# Antibody variants against a Ferrimicrobium pyridoxamine 5'-phosphate oxidase

The target is pyridoxamine 5'-phosphate oxidase from Ferrimicrobium, and the binder is an antibody Fv.

Target sequence: MLDQTLEALVHGQNFATLTTLTPQGVPQSSVMWIDCDHEHLLINTEVARAKFRNISHNPVVTVLVWDRDNPYRYVEVRGIVHDTITGDLANEHLEQLARKYTGGAFAGTIESSRVILKIKPTRTRAVD

Starting design: VH: QVQLQESGPGLVKPSETLSLTCTVSGFSVKDHELHWVRQAPGKGLEWLGVIYPGGQTYYNTPFTSRLTISVDTSKNQFSLKLSSVTAADTAVYYCARATVSAFDHWGQGTLVTVSS VL: EIVLTQSPDFQSVTPKEKVTITCRASQSVNGNLHWYQQKPDQSPKLLIKHISFLESGIPSRFSGSGSGTDFTLTINSLEAEDAATYYCQQVDDDTWTFGQGTKLEIK

Modelled complex:
């Protein structure tokens, strides 16, 4: 089960950072849309992005989700990407996220196939 | 249903190039890490190389000068070429798909014998 | 390159016994440590991914544990069908490596 504060932030229109490690152990961060199921954080990205390659070498990630209206309220999650979802489900999930954050269909450029990263939390630290 | 199938000649002469193709179904070759792994008779598994989405390749050090892995997206295939083969290259060759570095699907394997 | 050393190389086992196979890495391994089963004349089959996550369709008598350099595959009541060779595998710095294998035979 996910932490209650984390779940509340994820259900809002709040942004997250995803930090991955290169094969050499160097951290790389990006701002992501965020989702969850009952047990995982879900992040939608592209298979050609560096973050996707990074998890193949080191599945340990950090996700920080902060309150858009109060940036001093946030949750840091350390987790492991142990599975991915591709294909039609990943495309449908992208459209769901676009509706959540922008109110409409996804308007960005897609340069490679979409993929959902399934992140199992191993440690959660809430700052309220 | 995810399937991978190796194809190519079972017999290759020394000094020639070993060439294999992996035909896949149930997924697109452009979306996944795709690997070649071999196993000499009676021996363990030996990783040969990977091709990533986007086309970047990495090869196991002993094979860097002889090995090429490539993708044909239109045929949904990826391939192996190993040049200048010797009897030491006799093995069962597997193609495999990886998800977050775990080899979750493997071909049946194909025996390649290097002999005059 | 990280070298994986399995122990034992070979073990003759009795059905219903608990069996433990170890995999020791030459350097610390992050969560990318996986276990495969290979029966004679078959392709390897993924058993456990990321140290302890059981692959779909694999019996619950199989489990994995460990951290750092020391990892363990456990079979908690061996079945006759578990006679096979077992491999651990990791990736580091764009290099995938396998352990040398552990062969289990039924007594």
């Amino acid at each position: 089960m996910l932490d209650q504060t984390l779940e509340a932030l994820v259900h809002g229109q709040n942004f997250a950072t995803l930090t991955t490690l290169t094969p050499q152990g160097v951290p790389q961060s990006s701002v992501m849309w965020i989702d969850c199921d009952h047990e995982h954080l879900l992040i939608n990205t592209e298979v050609a992005r560096a973050k996707f390659r990074n998890i193949s070498h080191n599945p340990v990630v950090t996700v920080l989700v902060w309150d858009r209206d109060n940036p001093y309220r946030y949750v840091e999650v350390r987790g492991i990407v142990h599975d991915t979802i591709t294909g039609d489900l990943a495309n449908e999930h992208l459209e769901q996220l676009a509706r959540k954050y922008t109110g409409g269909a996804f308007a960005g450029t897609i340069e490679s196939s979409r993929v959902i990263l399934k992140i199992k939390p191993t440690r959660t630290r809430a700052v309220d | 249903q995810v399937q991978l199938q190796e194809s190519g000649p079972g017999l290759v002469k020394p000094s020639e190039t070993l060439s294999l193709t992996c035909t896949v179904s149930g997924f697109s070759v452009k979306d996944h890490e795709l690997h070649w792994v071999r196993q000499a008779p009676g021996k363990g598994l030996e990783w040969l190389g990977v091709i990533y989405p986007g086309g970047q390749t990495y090869y196991n050090t002993p094979f860097t000068s002889r090995l090429t892995i490539s993708v044909d997206t239109s045929k949904n295939q990826f391939s192996l070429k190993l040049s200048s083969v010797t009897a030491a290259d006799t093995a069962v060759y597997y193609c495999a798909r990886a998800t977050v570095s775990a080899f979750d699907h493997w071909g049946q394997g194909t025996l390649v014998t290097v002999s005059s | 390159e990280i070298v994986l050393t399995q122990s034992p190389d070979f073990q003759s086992v009795t059905p219903k016994e608990k069996v433990t196979i170890t995999c020791r890495a030459s350097q610390s391994v992050n969560g990318n440590l996986h276990w495969y089963q290979q029966k004679p004349d078959q392709s390897p089959k993924l058993l456990i991914k990321h140290i302890s996550f059981l692959e779909s369709g694999i019996p619950s008598r199989f489990s994995g544990s460990g951290s750092g350099t020391d990892f363990t595959l456990t079979i908690n009541s061996l079945e006759a069908e578990d006679a096979a060779t077992y491999y651990c595998q990791q990736v580091d710095d764009d290099t995938w490596t396998f352990g040398q294998g552990t062969k289990l035979e039924i007594k």

The site on the target runs from a helix bearing Arg53, Ser56 and His57, through a loop at Asn58 and Pro59, onto strands that include Val60 and Ile80 to Thr84. Loop residues Val47, Thr86 and Ser113 also take part.

Binder residues carry the label VH or VL, and unlabelled residues belong to the target. Numbering is sequential along each chain and follows no antibody scheme. Every structure, and every gain, loss or lack of change described here, is a computational estimate rather than a measurement.

## 1. VH His32 and VL Asn32

Changing VH histidine 32 to leucine and VL asparagine 32 to leucine has a negative predicted effect. In the parent, here the starting design, VL Asn32 hydrogen-bonds to the backbone of Ser56 and His57 and rests against Pro59, while VH His32 only grazes Thr86. The variant cannot be placed reliably on the target. Leucine's inability to form those bonds is a plausible cause, although either substitution could be responsible.

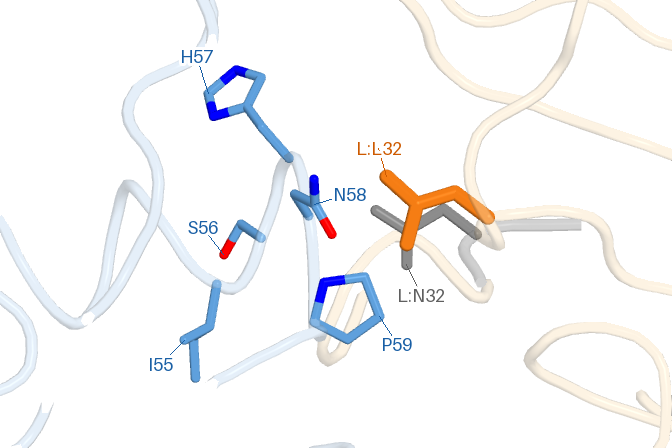
VL asparagine 32 to leucine beside Ser56, His57 and Pro59, with the old side chain gray, the new one orange and target residues blue. Each close-up shows one of several predicted models, with close polar atoms joined by dashes; the text counts only contacts that most of the models share.

## 2. VH Pro53 and VH Tyr58

A design combining VH proline 53 to aspartate with VH tyrosine 58 to serine is expected to be a weaker binder. In the parent's CDR-H2, the proline lies against Val47, and the tyrosine both packs with Arg53 and hydrogen-bonds to it. No dependable model of the new complex emerges. A charge beside nonpolar Val47 or the loss of the aromatic ring may be costly.

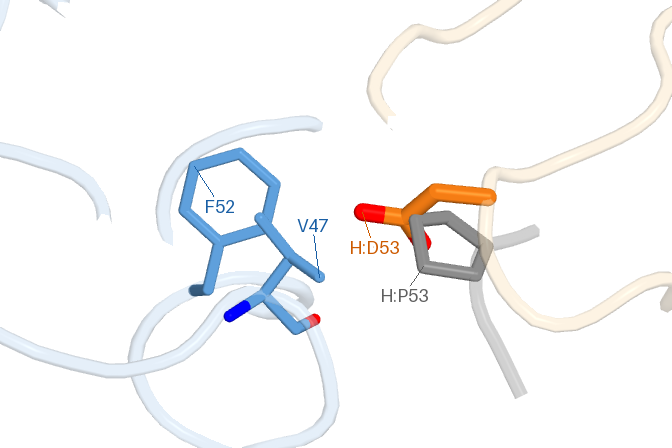
VH proline 53 to aspartate, with Val47 and Phe52.

## 3. VL Gly31

The predicted effect of VL glycine 31 to glutamate is positive. Glycine at this CDR-L1 position hardly reaches Pro59, whereas glutamate lies across Pro59, Val60 and Ile80. These partners are nonpolar, so the gain probably comes from the side chain's carbon atoms covering them. This design becomes the parent.

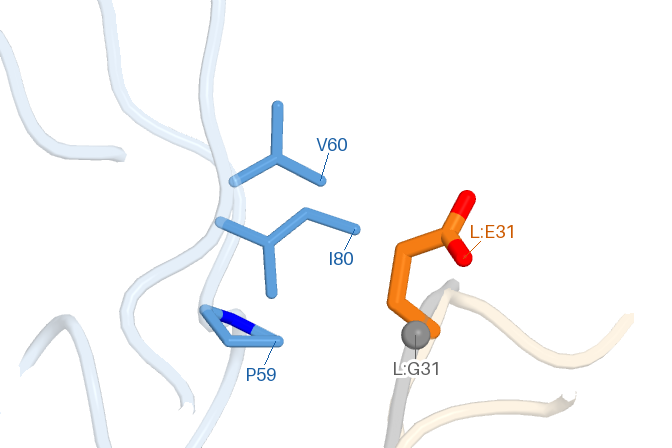
VL glycine 31 to glutamate, with Pro59, Val60 and Ile80.

## 4. VL Phe53

Changing VL phenylalanine 53 to glutamate is expected to give a much weaker binder. The parent's ring, in CDR-L2, sits against Ile80, His82 and Lys120, but the variant's position on the target is uncertain. Although glutamate could in principle pair with Lys120, this patch appears to prefer a broad hydrophobic surface.

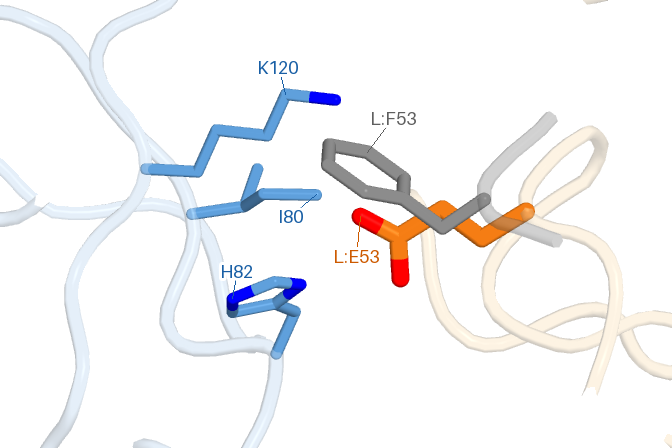
VL phenylalanine 53 to glutamate, with Ile80, His82 and Lys120.

## 5. VH Asp31

For VH aspartate 31 to histidine, the predicted effect is strongly negative. This CDR-H1 aspartate hydrogen-bonds to Ser113, and without it the modelling settles on no trustworthy arrangement. A bulkier, mostly neutral ring may be unable to reproduce that bond's geometry.

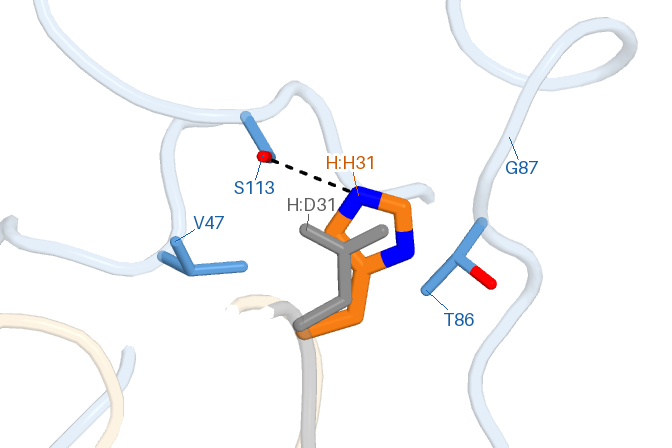
VH aspartate 31 to histidine, with Val47, Thr86, Gly87 and Ser113.

## 6. VH Thr99 and VL Asp92

With VH threonine 99 to valine and VL aspartate 92 to serine, the design is expected to be a stronger binder. In CDR-H3, threonine touches Asp83 and Thr84, while the similarly shaped but nonpolar valine touches Asp83. Neither residue at VL 92, in CDR-L3, makes a persistent target contact. The contacts do not explain the gain, and neither substitution can be credited alone. Both pass into the new parent.

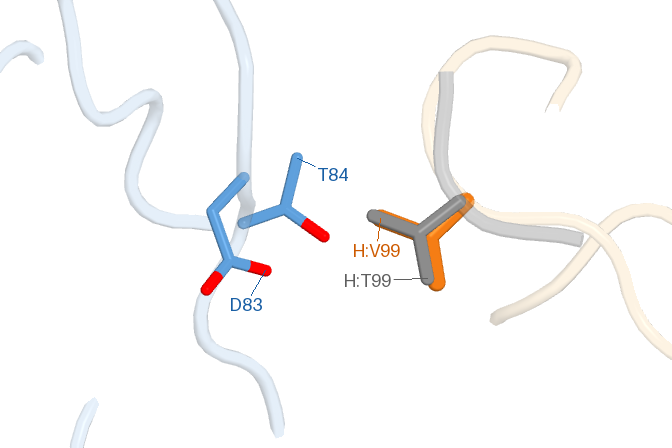
VH threonine 99 to valine, with Asp83 and Thr84.

## 7. VH Asp31 and VL Asn32

Pairing VH aspartate 31 to asparagine with VL asparagine 32 to arginine has a large negative predicted effect. In the parent, VH Asp31 contacts Thr86 and bonds to Ser113, while VL Asn32 bonds to the backbone of Ser56 and His57. The new contacts cannot be assigned with confidence. Arginine may be too long for so close an approach to the backbone, and removing the charge at VH 31 may also matter.

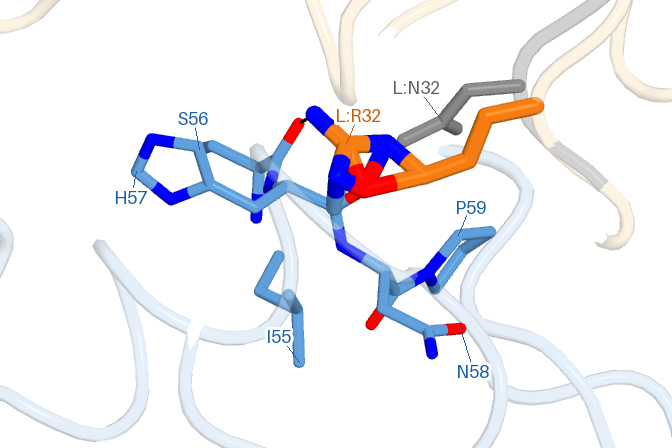
VL asparagine 32 to arginine, with the target segment from Ile55 to Pro59.

## 8. VL Glu31

Changing VL glutamate 31 to arginine leaves predicted binding about the same. Arginine keeps the contacts with Val60 and Ile80 but not Pro59, and elsewhere VH Gln56 gains a hydrogen bond to Arg53. Tolerance of a reversed charge suggests that packing matters more than electrostatics here. The parent keeps glutamate.

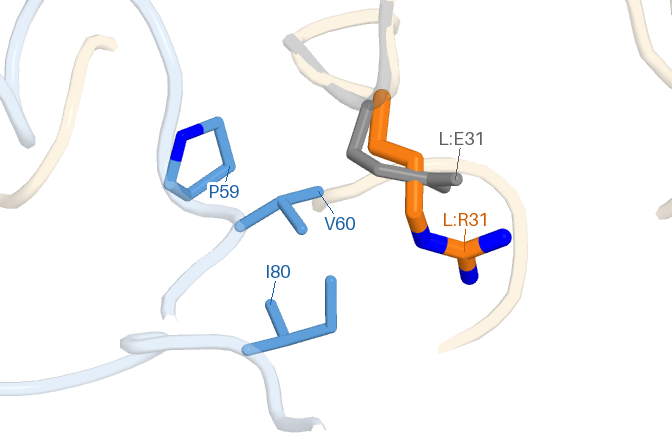
VL glutamate 31 to arginine, with Pro59, Val60 and Ile80.

## 9. VH His32

The predicted effect of VH histidine 32 to tyrosine is neutral. Both rings rest on Thr86, and tyrosine adds a hydrogen bond to it. Such a bond may bring little if it merely replaces one with water. The substitution is not carried forward.

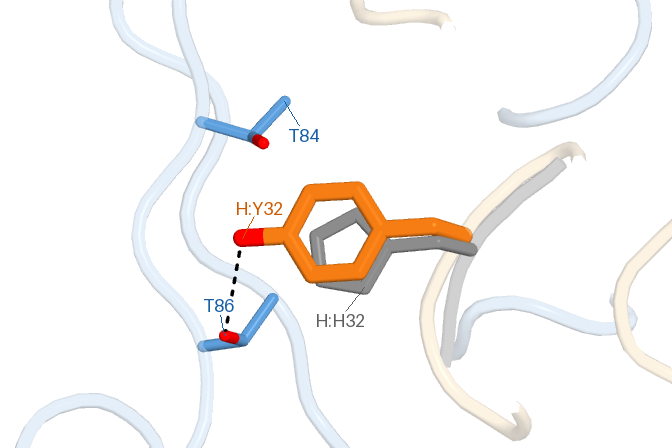
VH histidine 32 to tyrosine, with Thr84 and Thr86.

## 10. VL Val91

A stronger binder is expected from VL valine 91 to leucine. Both side chains at this CDR-L3 position only brush Ser56 and His57, and VL Asn30 loses its packing against Asn58, so the contacts offer no clear explanation. The larger leucine might support the neighbouring binder loops better. This design is the new parent.

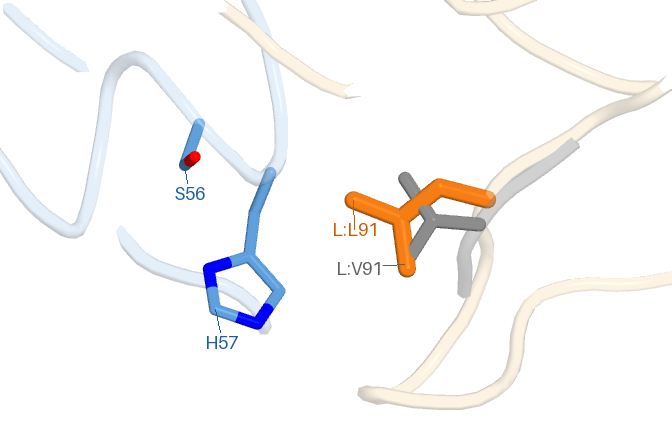
VL valine 91 to leucine, with Ser56 and His57.

## 11. VL Asp94

With VL aspartate 94 to tyrosine, the design is expected to bind about as well as the parent. The CDR-L3 aspartate forms a salt bridge with Arg53 and a hydrogen bond to His57. Tyrosine gives up both, stays against His57 and reaches Pro23, while VH Tyr58 loses its bond to Arg53. Added packing may offset the lost polar interactions. Aspartate is retained.

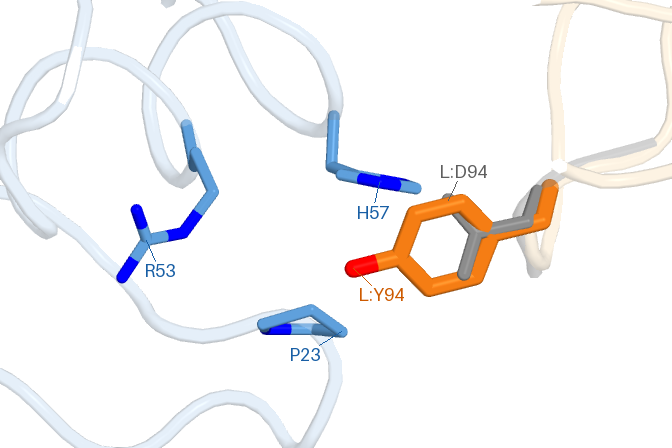
VL aspartate 94 to tyrosine, with Pro23, Arg53 and His57.

## 12. VH Glu33

Shortening VH glutamate 33 to aspartate makes little predicted difference. The hydrogen bond from this CDR-H1 position to Ser56 fades to a marginal contact. VH Tyr58 also loses its bond to Arg53, and VH Val100 its contact with Pro59, which suggests that these interactions are dispensable in this parent. Glutamate stays.

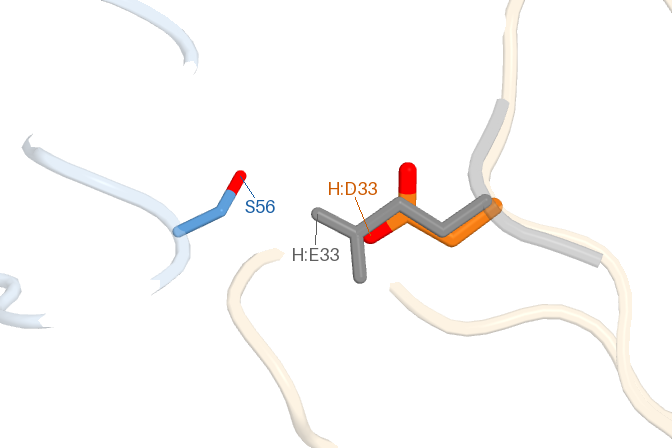
VH glutamate 33 to aspartate, with Ser56.

## 13. VH Val99 and VL Lys49

The design carrying VH valine 99 to leucine and VL lysine 49 to leucine is expected to be a far weaker binder. In the parent, VH Val99 meets Asp83 and Thr84, and the framework residue VL Lys49 lies against His82 and hydrogen-bonds to its backbone. The variant yields no reliable complex. Leucine cannot make the lysine's bond and may fit poorly at VH 99, but the two effects cannot be separated.

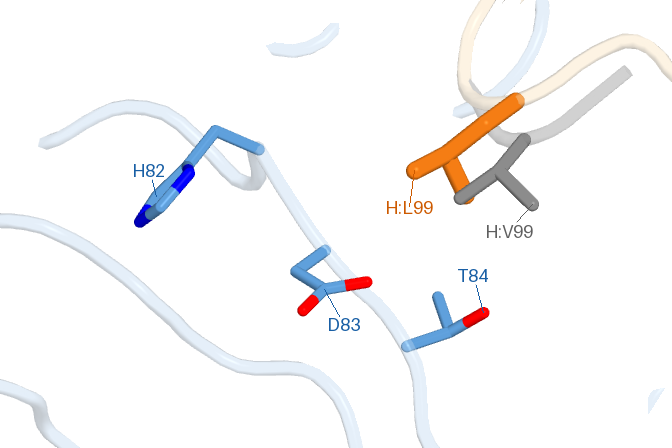
VH valine 99 to leucine, with His82, Asp83 and Thr84.

## 14. VL Glu31

No appreciable change is predicted for VL glutamate 31 to lysine. Lysine covers Pro59 and Ile80 but not Val60, and VL Asn30 loses a hydrogen bond to the His57 backbone. Glutamate, arginine and lysine thus fare alike, consistent with a need for side-chain length rather than a particular charge. The parent is unchanged.

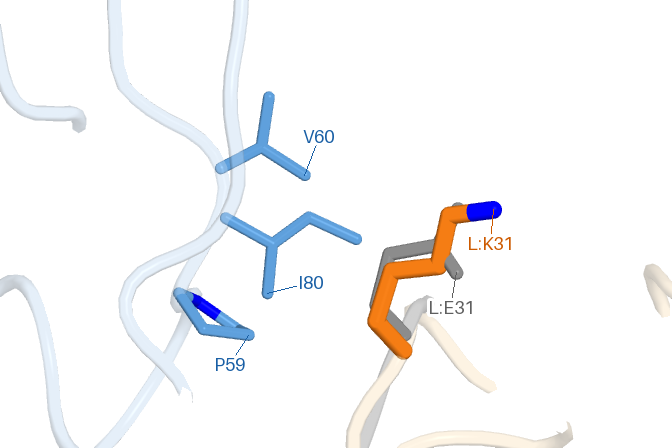
VL glutamate 31 to lysine, with Pro59, Val60 and Ile80.

## 15. VL His50

Changing VL histidine 50 to valine has a positive predicted effect. Both residues contact Pro59, Ile80 and His82 from CDR-L2, but the surroundings shift. VH Ser101 now packs against Ser56 and bonds to its backbone, and VH Val100 trades Ile55 for His82. Meanwhile, VL Glu31 loses contact with Ile80, and VL Asn32 with Pro59. A compact hydrophobic side chain may suit this largely nonpolar patch and let CDR-H3 settle closer. The substitution joins the parent.

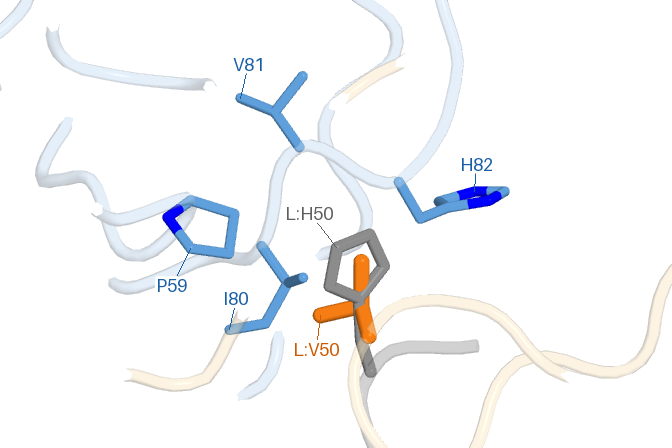
VL histidine 50 to valine, with Pro59, Ile80, Val81 and His82.

## 16. VL Asn32 and VL Phe53

Together, VL asparagine 32 to tyrosine and VL phenylalanine 53 to isoleucine are expected to give a weaker binder. Tyrosine spreads over Ile55 to Pro59 and bonds to the backbone of Ile55 instead of Ser56 and His57. Isoleucine keeps His82 but loses Ile80 and Lys120. Elsewhere, VH Tyr52 gains packing and a hydrogen bond with His57, and VL Asn30 meets Pro59. However, VH Val100 leaves Val81 and His82, and VH Ser101 loses its backbone bond. The new contacts apparently fail to repay these losses, though neither substitution is tested alone. The parent stands.

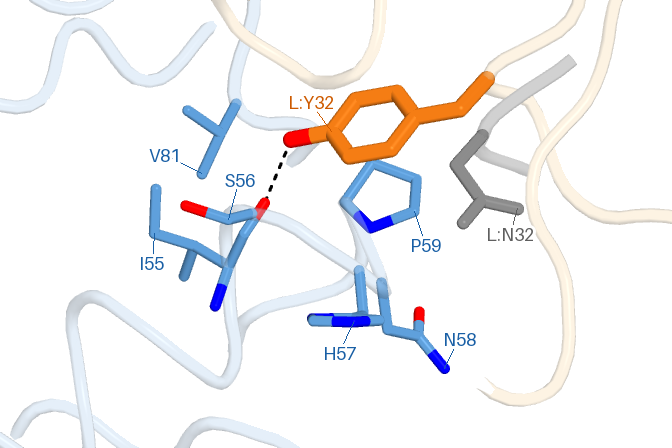
VL asparagine 32 to tyrosine, with Ile55 to Pro59 and Val81.

## What the predictions favor

Design 15 is the best overall and is expected to be a much stronger binder than the starting design, with a confidently modelled interface. Its new residues are VH Val99, VL Glu31, VL Val50, VL Leu91 and VL Ser92.

Final design: VH: QVQLQESGPGLVKPSETLSLTCTVSGFSVKDHELHWVRQAPGKGLEWLGVIYPGGQTYYNTPFTSRLTISVDTSKNQFSLKLSSVTAADTAVYYCARAVVSAFDHWGQGTLVTVSS VL: EIVLTQSPDFQSVTPKEKVTITCRASQSVNENLHWYQQKPDQSPKLLIKVISFLESGIPSRFSGSGSGTDFTLTINSLEAEDAATYYCQQLSDDTWTFGQGTKLEIK

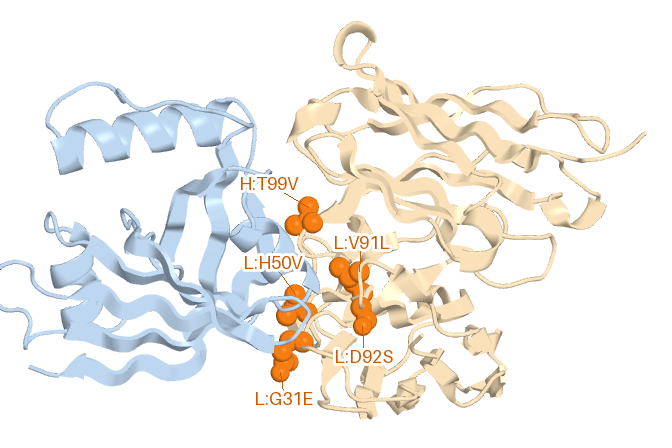
The final complex, with the target pale blue, the binder pale orange and side chains that differ from the start as orange spheres.

The predictions favor covering the target's surface around Pro59, Val60, Ile80 and His82 with a long side chain of either charge at VL 31, a compact hydrophobic one at VL 50 and an aromatic ring at VL 53, with VH Val100 packed alongside. They also favor leucine over valine at VL 91, and VH Val99 paired with VL Ser92, for reasons the contacts leave open.

Around this patch, the best model relies on well-placed polar groups. VL Asn32 and VH Ser101 bond to the target backbone at the end of the helix, VL Lys49 to the backbone of His82, and VH Asp31 to Ser113. There is more latitude at VH 32 and VL 94, which accept tyrosine, and at VH 33, which accepts aspartate.

The clearest substitutions to avoid are glutamate at VL 53 and histidine at VH 31. Replacing VL Asn32, VL Lys49, VH Pro53 or VH Tyr58, or enlarging VH Val99, is also disfavored, although that evidence comes only from paired substitutions.